Side-chain substitutions in a minibinder against a bacterial SRPBCC family protein

The target is a bacterial protein of the SRPBCC family, or possibly one domain of it. The site considered here spans a helical stretch and neighbouring strands and loops, with a mixture of charged, polar and nonpolar residues.

Here is the target: MATIIRQTTIDVTPAEAWAALEDFGAVHRRLAAGFVATCTLDAPEVRAITFVNGAAARERLVGVDHDARRLAYSVIESGLGFSHHNAAAQVVEQGERTVFVWTTDLLPDDLADAVAGLMDAGLAAIKATLEHQQPAQ

And here is our starting design, an 83-residue minibinder: NDLEKEMAEGALEGLFSFLDVIEKRIENGDKDNDKERLRNVFEEFVDLIISLIENLEGEDKEKAKERLEESFERFEKLKERLN

Folding the sequences together gives this model.
Amino acid sequence: MATIIRQTTIDVTPAEAWAALEDFGAVHRRLAAGFVATCTLDAPEVRAITFVNGAAARERLVGVDHDARRLAYSVIESGLGFSHHNAAAQVVEQGERTVFVWTTDLLPDDLADAVAGLMDAGLAAIKATLEHQQPAQ
Amino acid sequence: NDLEKEMAEGALEGLFSFLDVIEKRIENGDKDNDKERLRNVFEEFVDLIISLIENLEGEDKEKAKERLEESFERFEKLKERLN
């Protein structure tokens, strides 16, 4: 059984970070450009994505809590062979900082460190995407 | 630039940590390792890292390529130890 928690600070407002995160079908453009290459919605709650290497995944939206700025999803198809996957991304405020917190629960647990590395790469892309797409306020 | 470097380094650290897990399971006598699954995971990870490395330039790119080559060598040695 593996649970992974990773986080990064992002120099945008919590509202700006949340607006990008909650736009489920725009992950490749608004949230993780340079890491996620394409995204289409097979259904309102299912996104079909490719990563920059061409690997494909399908992700199902599990829940959205606008008050907590938390989005939960599950990878339901991928080349990594998960027997179980659930993840959540949450935008939290710590003093004047915006923090993006990403949690993944998965099986089999021998994938944990590989997925943690992917999440670290993804967080770097998320930080860059949000900080470079910061709109003029 | 620094962002592309951070992404590539994070993915590389994850790849080496995956190899550490495989090695520890071998050392602990775990015989239920699925070679084909582990190879598929390794190759998927490597393909992503290759894509990230293409965004690097100069010495950063060459250093990342060297680390990736290390991962191939290490994985080949680990495969010889799997049953």

All the structures and binding effects we discuss are computed predictions, and none is measured. Each variant is made from the running best and compared with it. At first that is the starting design, which has no reliable placement on the target.

1. We begin with L3Y, in the binder's first helix, which is predicted to be neutral. Tyrosine offers an aromatic ring and a hydroxyl, but the binder is not confidently placed with either residue, so we have no contacts to interpret. We keep the starting design.

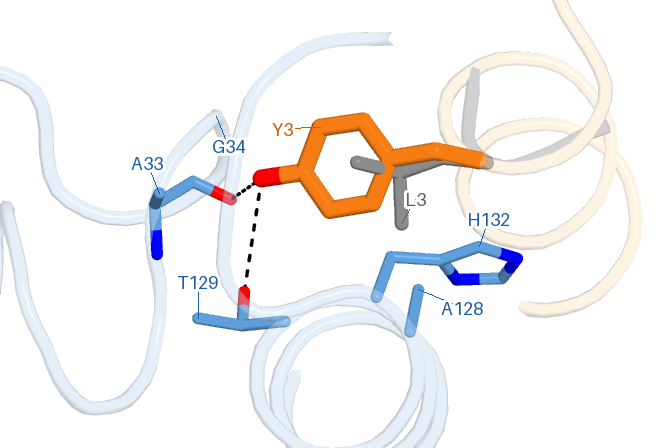
L3Y near target A128 and H132, with the old binder overlaid on the new pose, the old side chain gray, the new one orange and target residues blue. Each close-up shows one of several predicted models, with close polar atoms joined by dashes; a bond that most other predictions lack is treated as absent in the text.

2. V41M, in the second helix, leaves the modelled interaction about the same. A longer, more flexible nonpolar side chain replaces valine, yet the binder's position stays uncertain. V41 remains.

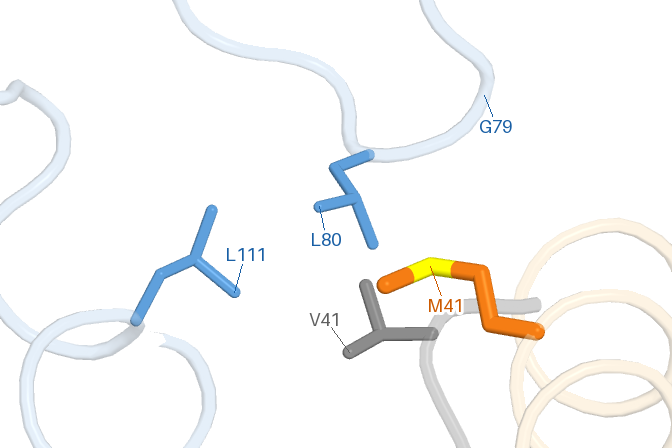
V41M with target G79, L80 and L111.

3. Now we combine V21K in the first helix with D34V and S51V in the second, and the modelled interaction gets much stronger. A well-defined pose appears. Binder K21 lies against target D110 and D113, forming a salt bridge with the latter, so a positive side chain meets an acidic patch. Binder V51 makes a nonpolar contact with target V52, while binder V34 has no consistent partner on the target. Charge pairing and hydrophobic contact may both contribute, but we cannot apportion the credit. All three substitutions enter the running best.

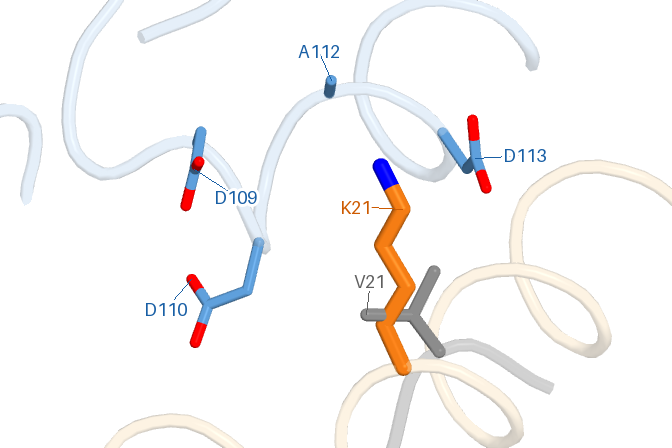
V21K with target D109, D110, A112 and D113.

4. Together, L3I and S17T in the first helix and L48F in the second are expected to hurt badly. Beforehand, binder L3 rests on target A124, A125 and A128, binder S17 on target D113, and binder L48 on target N53. Afterwards there is no dependable pose. Branching near the backbone or the larger ring may fit poorly, though the effects cannot be separated.

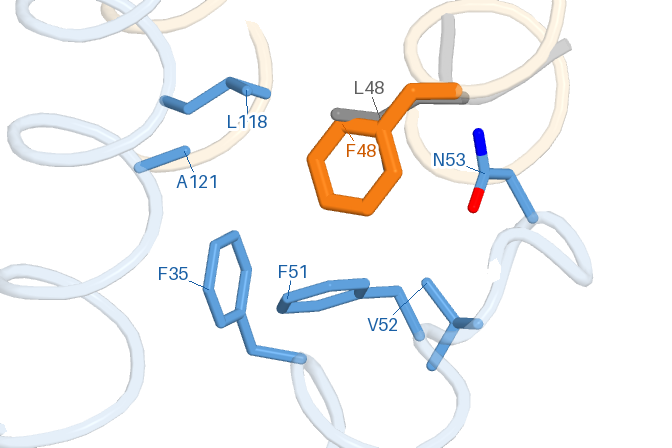
L48F with target F35, F51, V52 and N53.

5. With L48M alone, the modelled interaction gets much weaker. Methionine keeps leucine's contact with target N53 and also reaches target F35 and V52. These contacts do not explain the loss, and they remind us that touching more residues need not improve a design. We keep leucine.

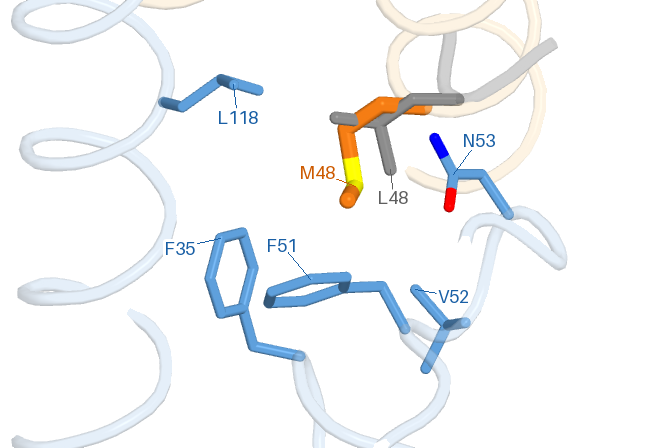
L48M with target F35, V52 and N53.

6. E44R, in the second helix, is predicted to be strongly deleterious. The glutamate lies against target A55 and L80 and has a backbone hydrogen bond with target N53. With arginine, the binder cannot be placed reliably. Its greater length or reversed charge may be hard to accommodate beside these nonpolar residues.

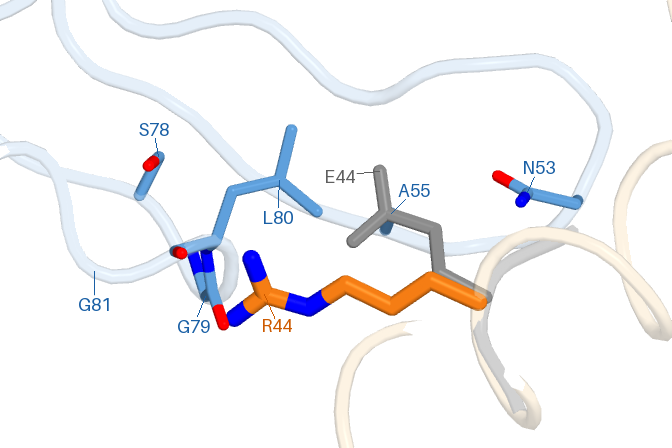
E44R overlaid on the earlier pose, near target N53, A55 and L80.

7. Next comes I22F, in the first helix, which is expected to hurt considerably. Isoleucine only grazes target D110, yet with phenylalanine the pose becomes uncertain. So slight a contact explains little; perhaps the ring disturbs the binder's own packing.

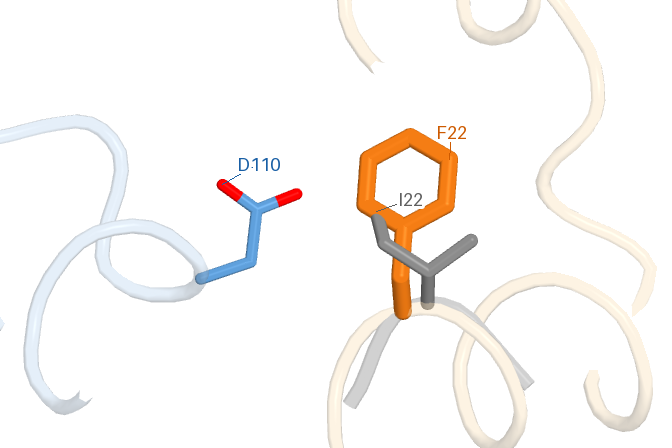
I22F overlaid on the earlier pose, near target D110.

8. Combining I22S with the second-helix substitutions F45L and L48A makes the modelled interaction far weaker. In the running best, binder I22 brushes target D110, binder F45 covers target A114 and L118, and binder L48 meets target N53. The variant has no clear placement. Each side chain shrinks, so lost hydrophobic packing is a plausible cause, without implicating any one position.

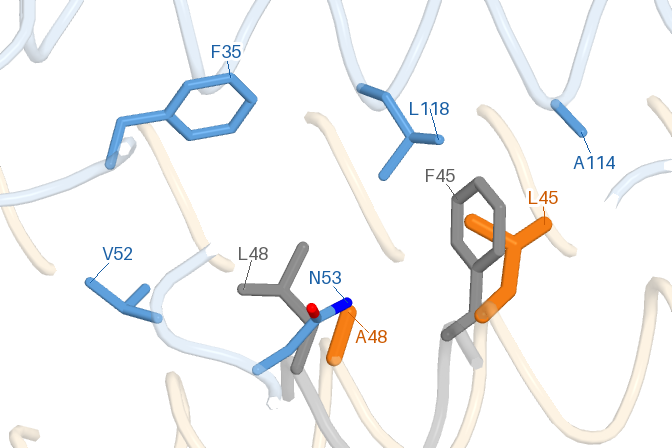
F45L and L48A with target N53, A114 and L118.

9. G14L, in the first helix, is predicted to be highly deleterious. Glycine sits just within reach of target D113, A114 and G117, and with leucine the defined pose disappears. The binder and target helices probably approach too closely here to admit a bulky side chain.

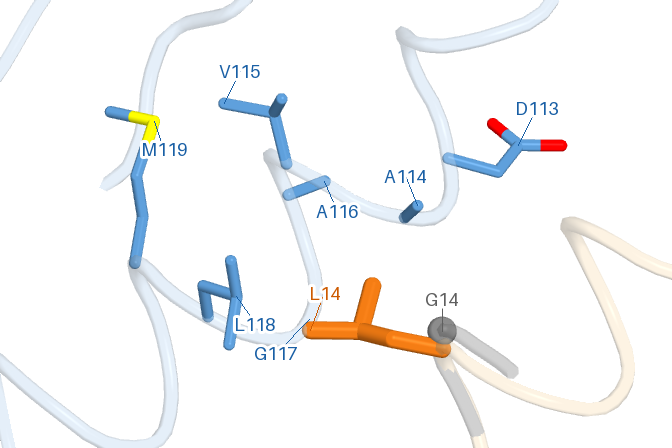
G14L overlaid on the earlier pose, near target D113, A114 and G117.

10. One helical turn earlier, A11E greatly weakens the modelled interaction. Alanine lightly touches target G117, whereas the glutamate variant has no trustworthy pose. A likely reason is that a carboxylate needs room and either water or a polar partner, which a close approach to glycine may deny it.

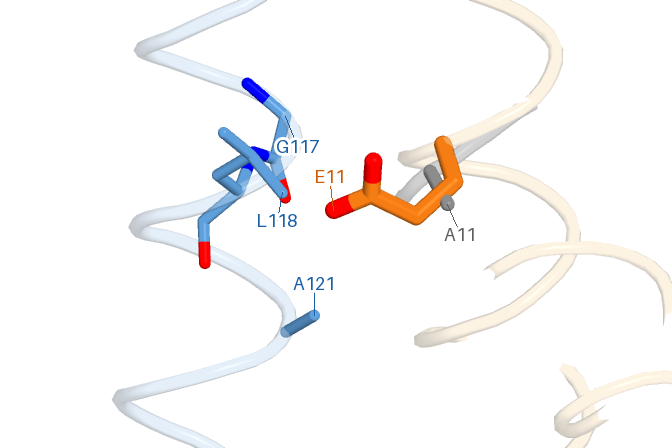
A11E with target G117, L118 and A121.

11. We return to L3Y, now on the running best from variant 3, and it is predicted to be beneficial. Leucine contacts target A124, A125 and A128. Tyrosine reaches farther along that helix, lying against target K127, A128 and H132 and hydrogen bonding to target E131. Elsewhere, binder M7 gains contact with target A124, and binder K21 gains a hydrogen bond to the backbone of target D109 while losing its packing against target D113. A ring with a polar tip seems to suit this more polar end of the site. The same substitution is neutral in variant 1, which suggests that it needs an established pose to be useful. Y3 joins the running best.

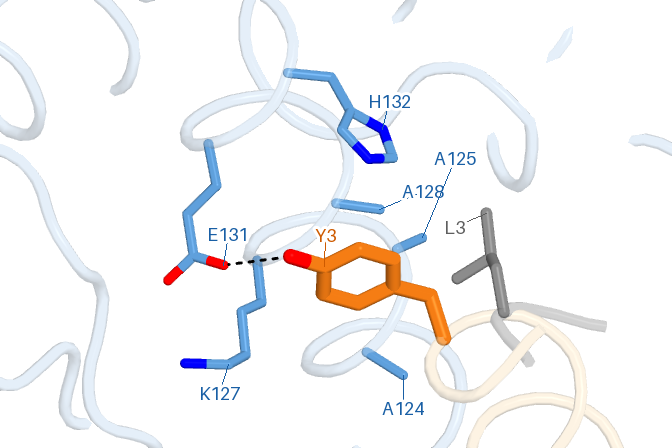
L3Y with target K127, A128, E131 and H132.

12. F18L, in the first helix, is expected to hurt substantially. Both side chains touch target A114, but the pose shifts. Binder Y3 loses target K127, and binder M7 loses target F35 and A121. Meanwhile binder K21, V41 and F45 gain packing against target D113, A114 and G117, respectively. The phenylalanine ring may therefore help set how the whole binder sits, and we retain it.

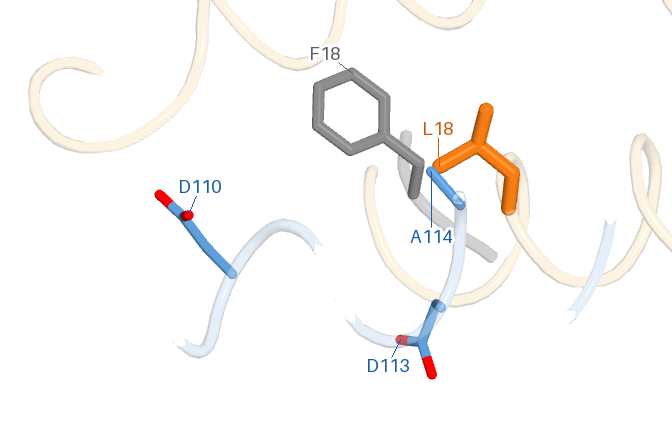
F18L with target D110, D113 and A114.

13. With G14A, the modelled interaction gets much weaker. Where glycine skims the target helix, alanine rests against target G117, and binder K21 loses its hydrogen bond to the backbone of target D109. Taken with G14L, this suggests that even a methyl group interferes with the close approach of the helices.

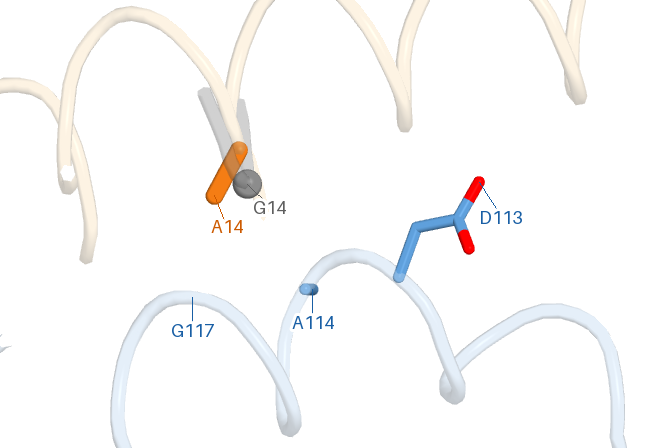
G14A with target D113, A114 and G117.

14. The combination of E44Y, F45D and L48K is predicted to be severely deleterious. The original second-helix residues contact target N53, A55, L80, A114 and L118, and their replacements leave the binder without a convincing pose. New charges facing this largely nonpolar surface may be costly, but we cannot judge any of the substitutions individually.

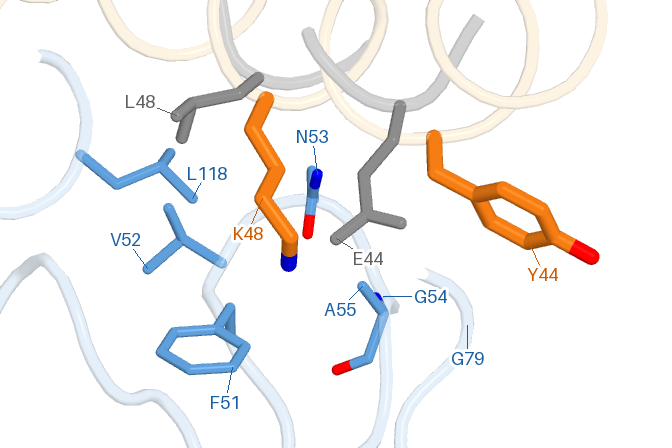
L48K and E44Y overlaid on the earlier pose, near target F51, N53, A55 and L118.

15. M7Y, in the first helix, sharply weakens the modelled interaction. Methionine fits among target F35, A121, A124 and A125; with tyrosine, the placement becomes unreliable. A flexible nonpolar chain can presumably follow this surface better than a rigid ring bearing a hydroxyl.

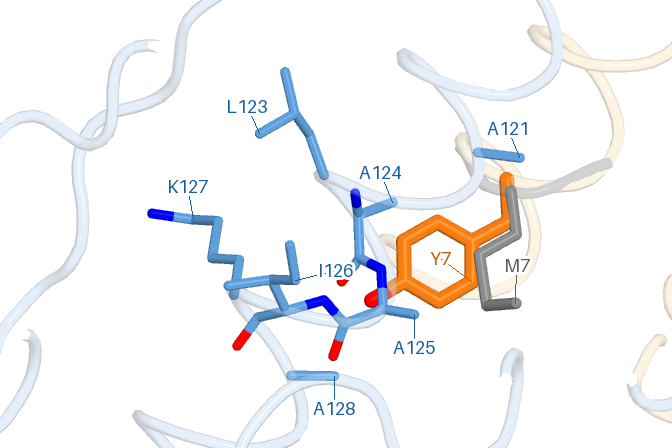
M7Y overlaid on the earlier pose, near target A121, A124 and A125.

16. F45I is predicted to make little difference. Isoleucine keeps phenylalanine's contact with target A114 but no longer reaches target L118. The aromatic ring appears dispensable, at least with this hydrophobic replacement. The running best keeps F45.

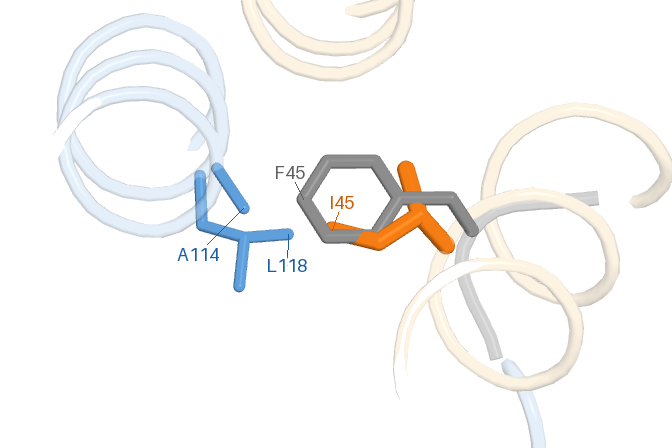
F45I with target A114 and L118.

17. S17I is expected to hurt a great deal. Serine sits against target D113, and the isoleucine variant cannot be positioned with confidence. A larger, branched, nonpolar side chain may crowd the aspartate or shield it from water. Crowding would also fit variant 4, although S17T is not isolated there.

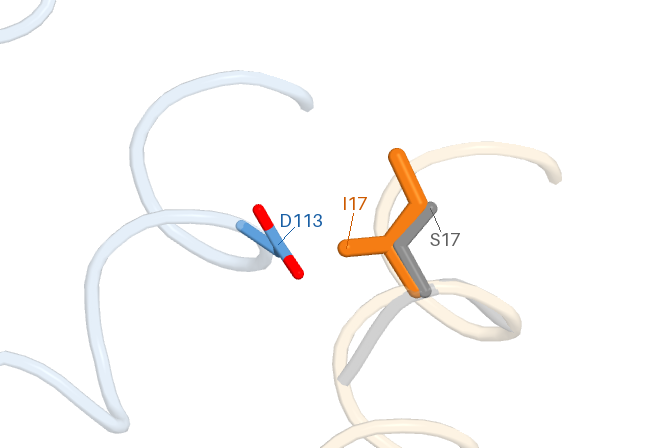
S17I overlaid on the earlier pose, near target D113.

18. With E44F, the modelled interaction gets stronger. Phenylalanine preserves the contacts with target A55 and L80 and the backbone hydrogen bond with target N53, and it adds target F51 and L118. This hydrophobic patch plausibly suits a nonpolar ring better than either glutamate or arginine. The tyrosine in variant 14 comes with other substitutions, so it is no separate test of that idea. We carry F44 forward.

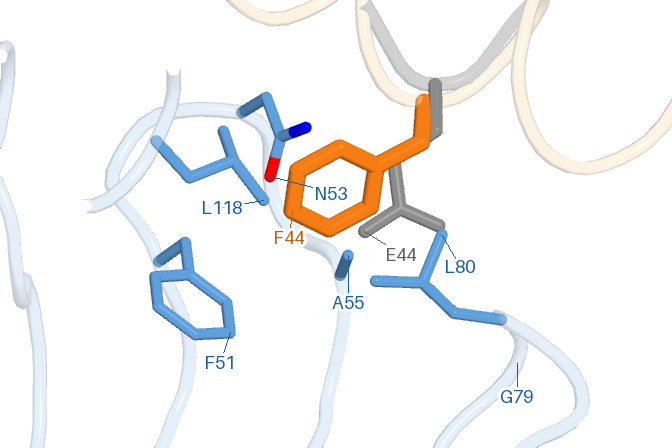
E44F with target F51, N53, A55, L80 and L118.

19. R25Y in the first helix, with R37Q and F44A in the second, is predicted to be strongly deleterious. In the running best, both arginines form salt bridges with target D110, and binder R37 also lies against target P108 and L111. The variant removes those charges along with the ring on the hydrophobic patch, and no reliable pose remains. Either kind of loss, or both, could be responsible.

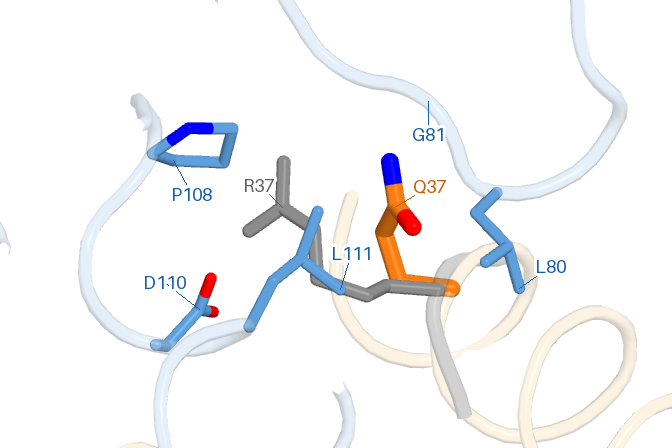
R37Q overlaid on the earlier pose, near target P108, D110 and L111.

The best design overall is variant 18, which carries L3Y, V21K, D34V, E44F and S51V. Its interface is confidently predicted, and its modelled interaction is far stronger than that of the starting design.

Here is its sequence: NDYEKEMAEGALEGLFSFLDKIEKRIENGDKDNVKERLRNVFEFFVDLIIVLIENLEGEDKEKAKERLEESFERFEKLKERLN

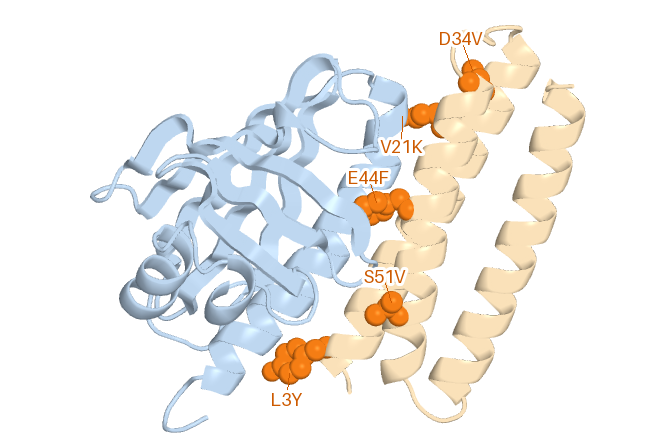
The final complex, with the target pale blue, the binder pale orange and side chains that differ from the start as orange spheres.

So what does this target want from a binder? At the acidic end of the site, the predictions favor a design with positive side chains: binder K21 pairs with target D113, and binder R25 and R37 with target D110, though none is tested alone. At the opposite end, they favor tyrosine at binder position 3, within hydrogen-bonding reach of target E131.

Between those ends, they favor nonpolar packing. Phenylalanine at binder position 44 suits the patch formed by target F51, A55, L80 and L118. Elsewhere on the binder, methionine is preferred to tyrosine at 7, phenylalanine to leucine at 18, and leucine to methionine at 48, while 45 accepts phenylalanine or isoleucine. Binder D47 and V51 complete this face against target N53 and V52, respectively.

Where the binder's first helix runs close to target D113 and G117, the predictions favor small binder residues: alanine at 11, glycine at 14 and serine at 17. They argue against added bulk there, against arginine at binder position 44, and against phenylalanine at binder position 22, even though that position hardly meets the target.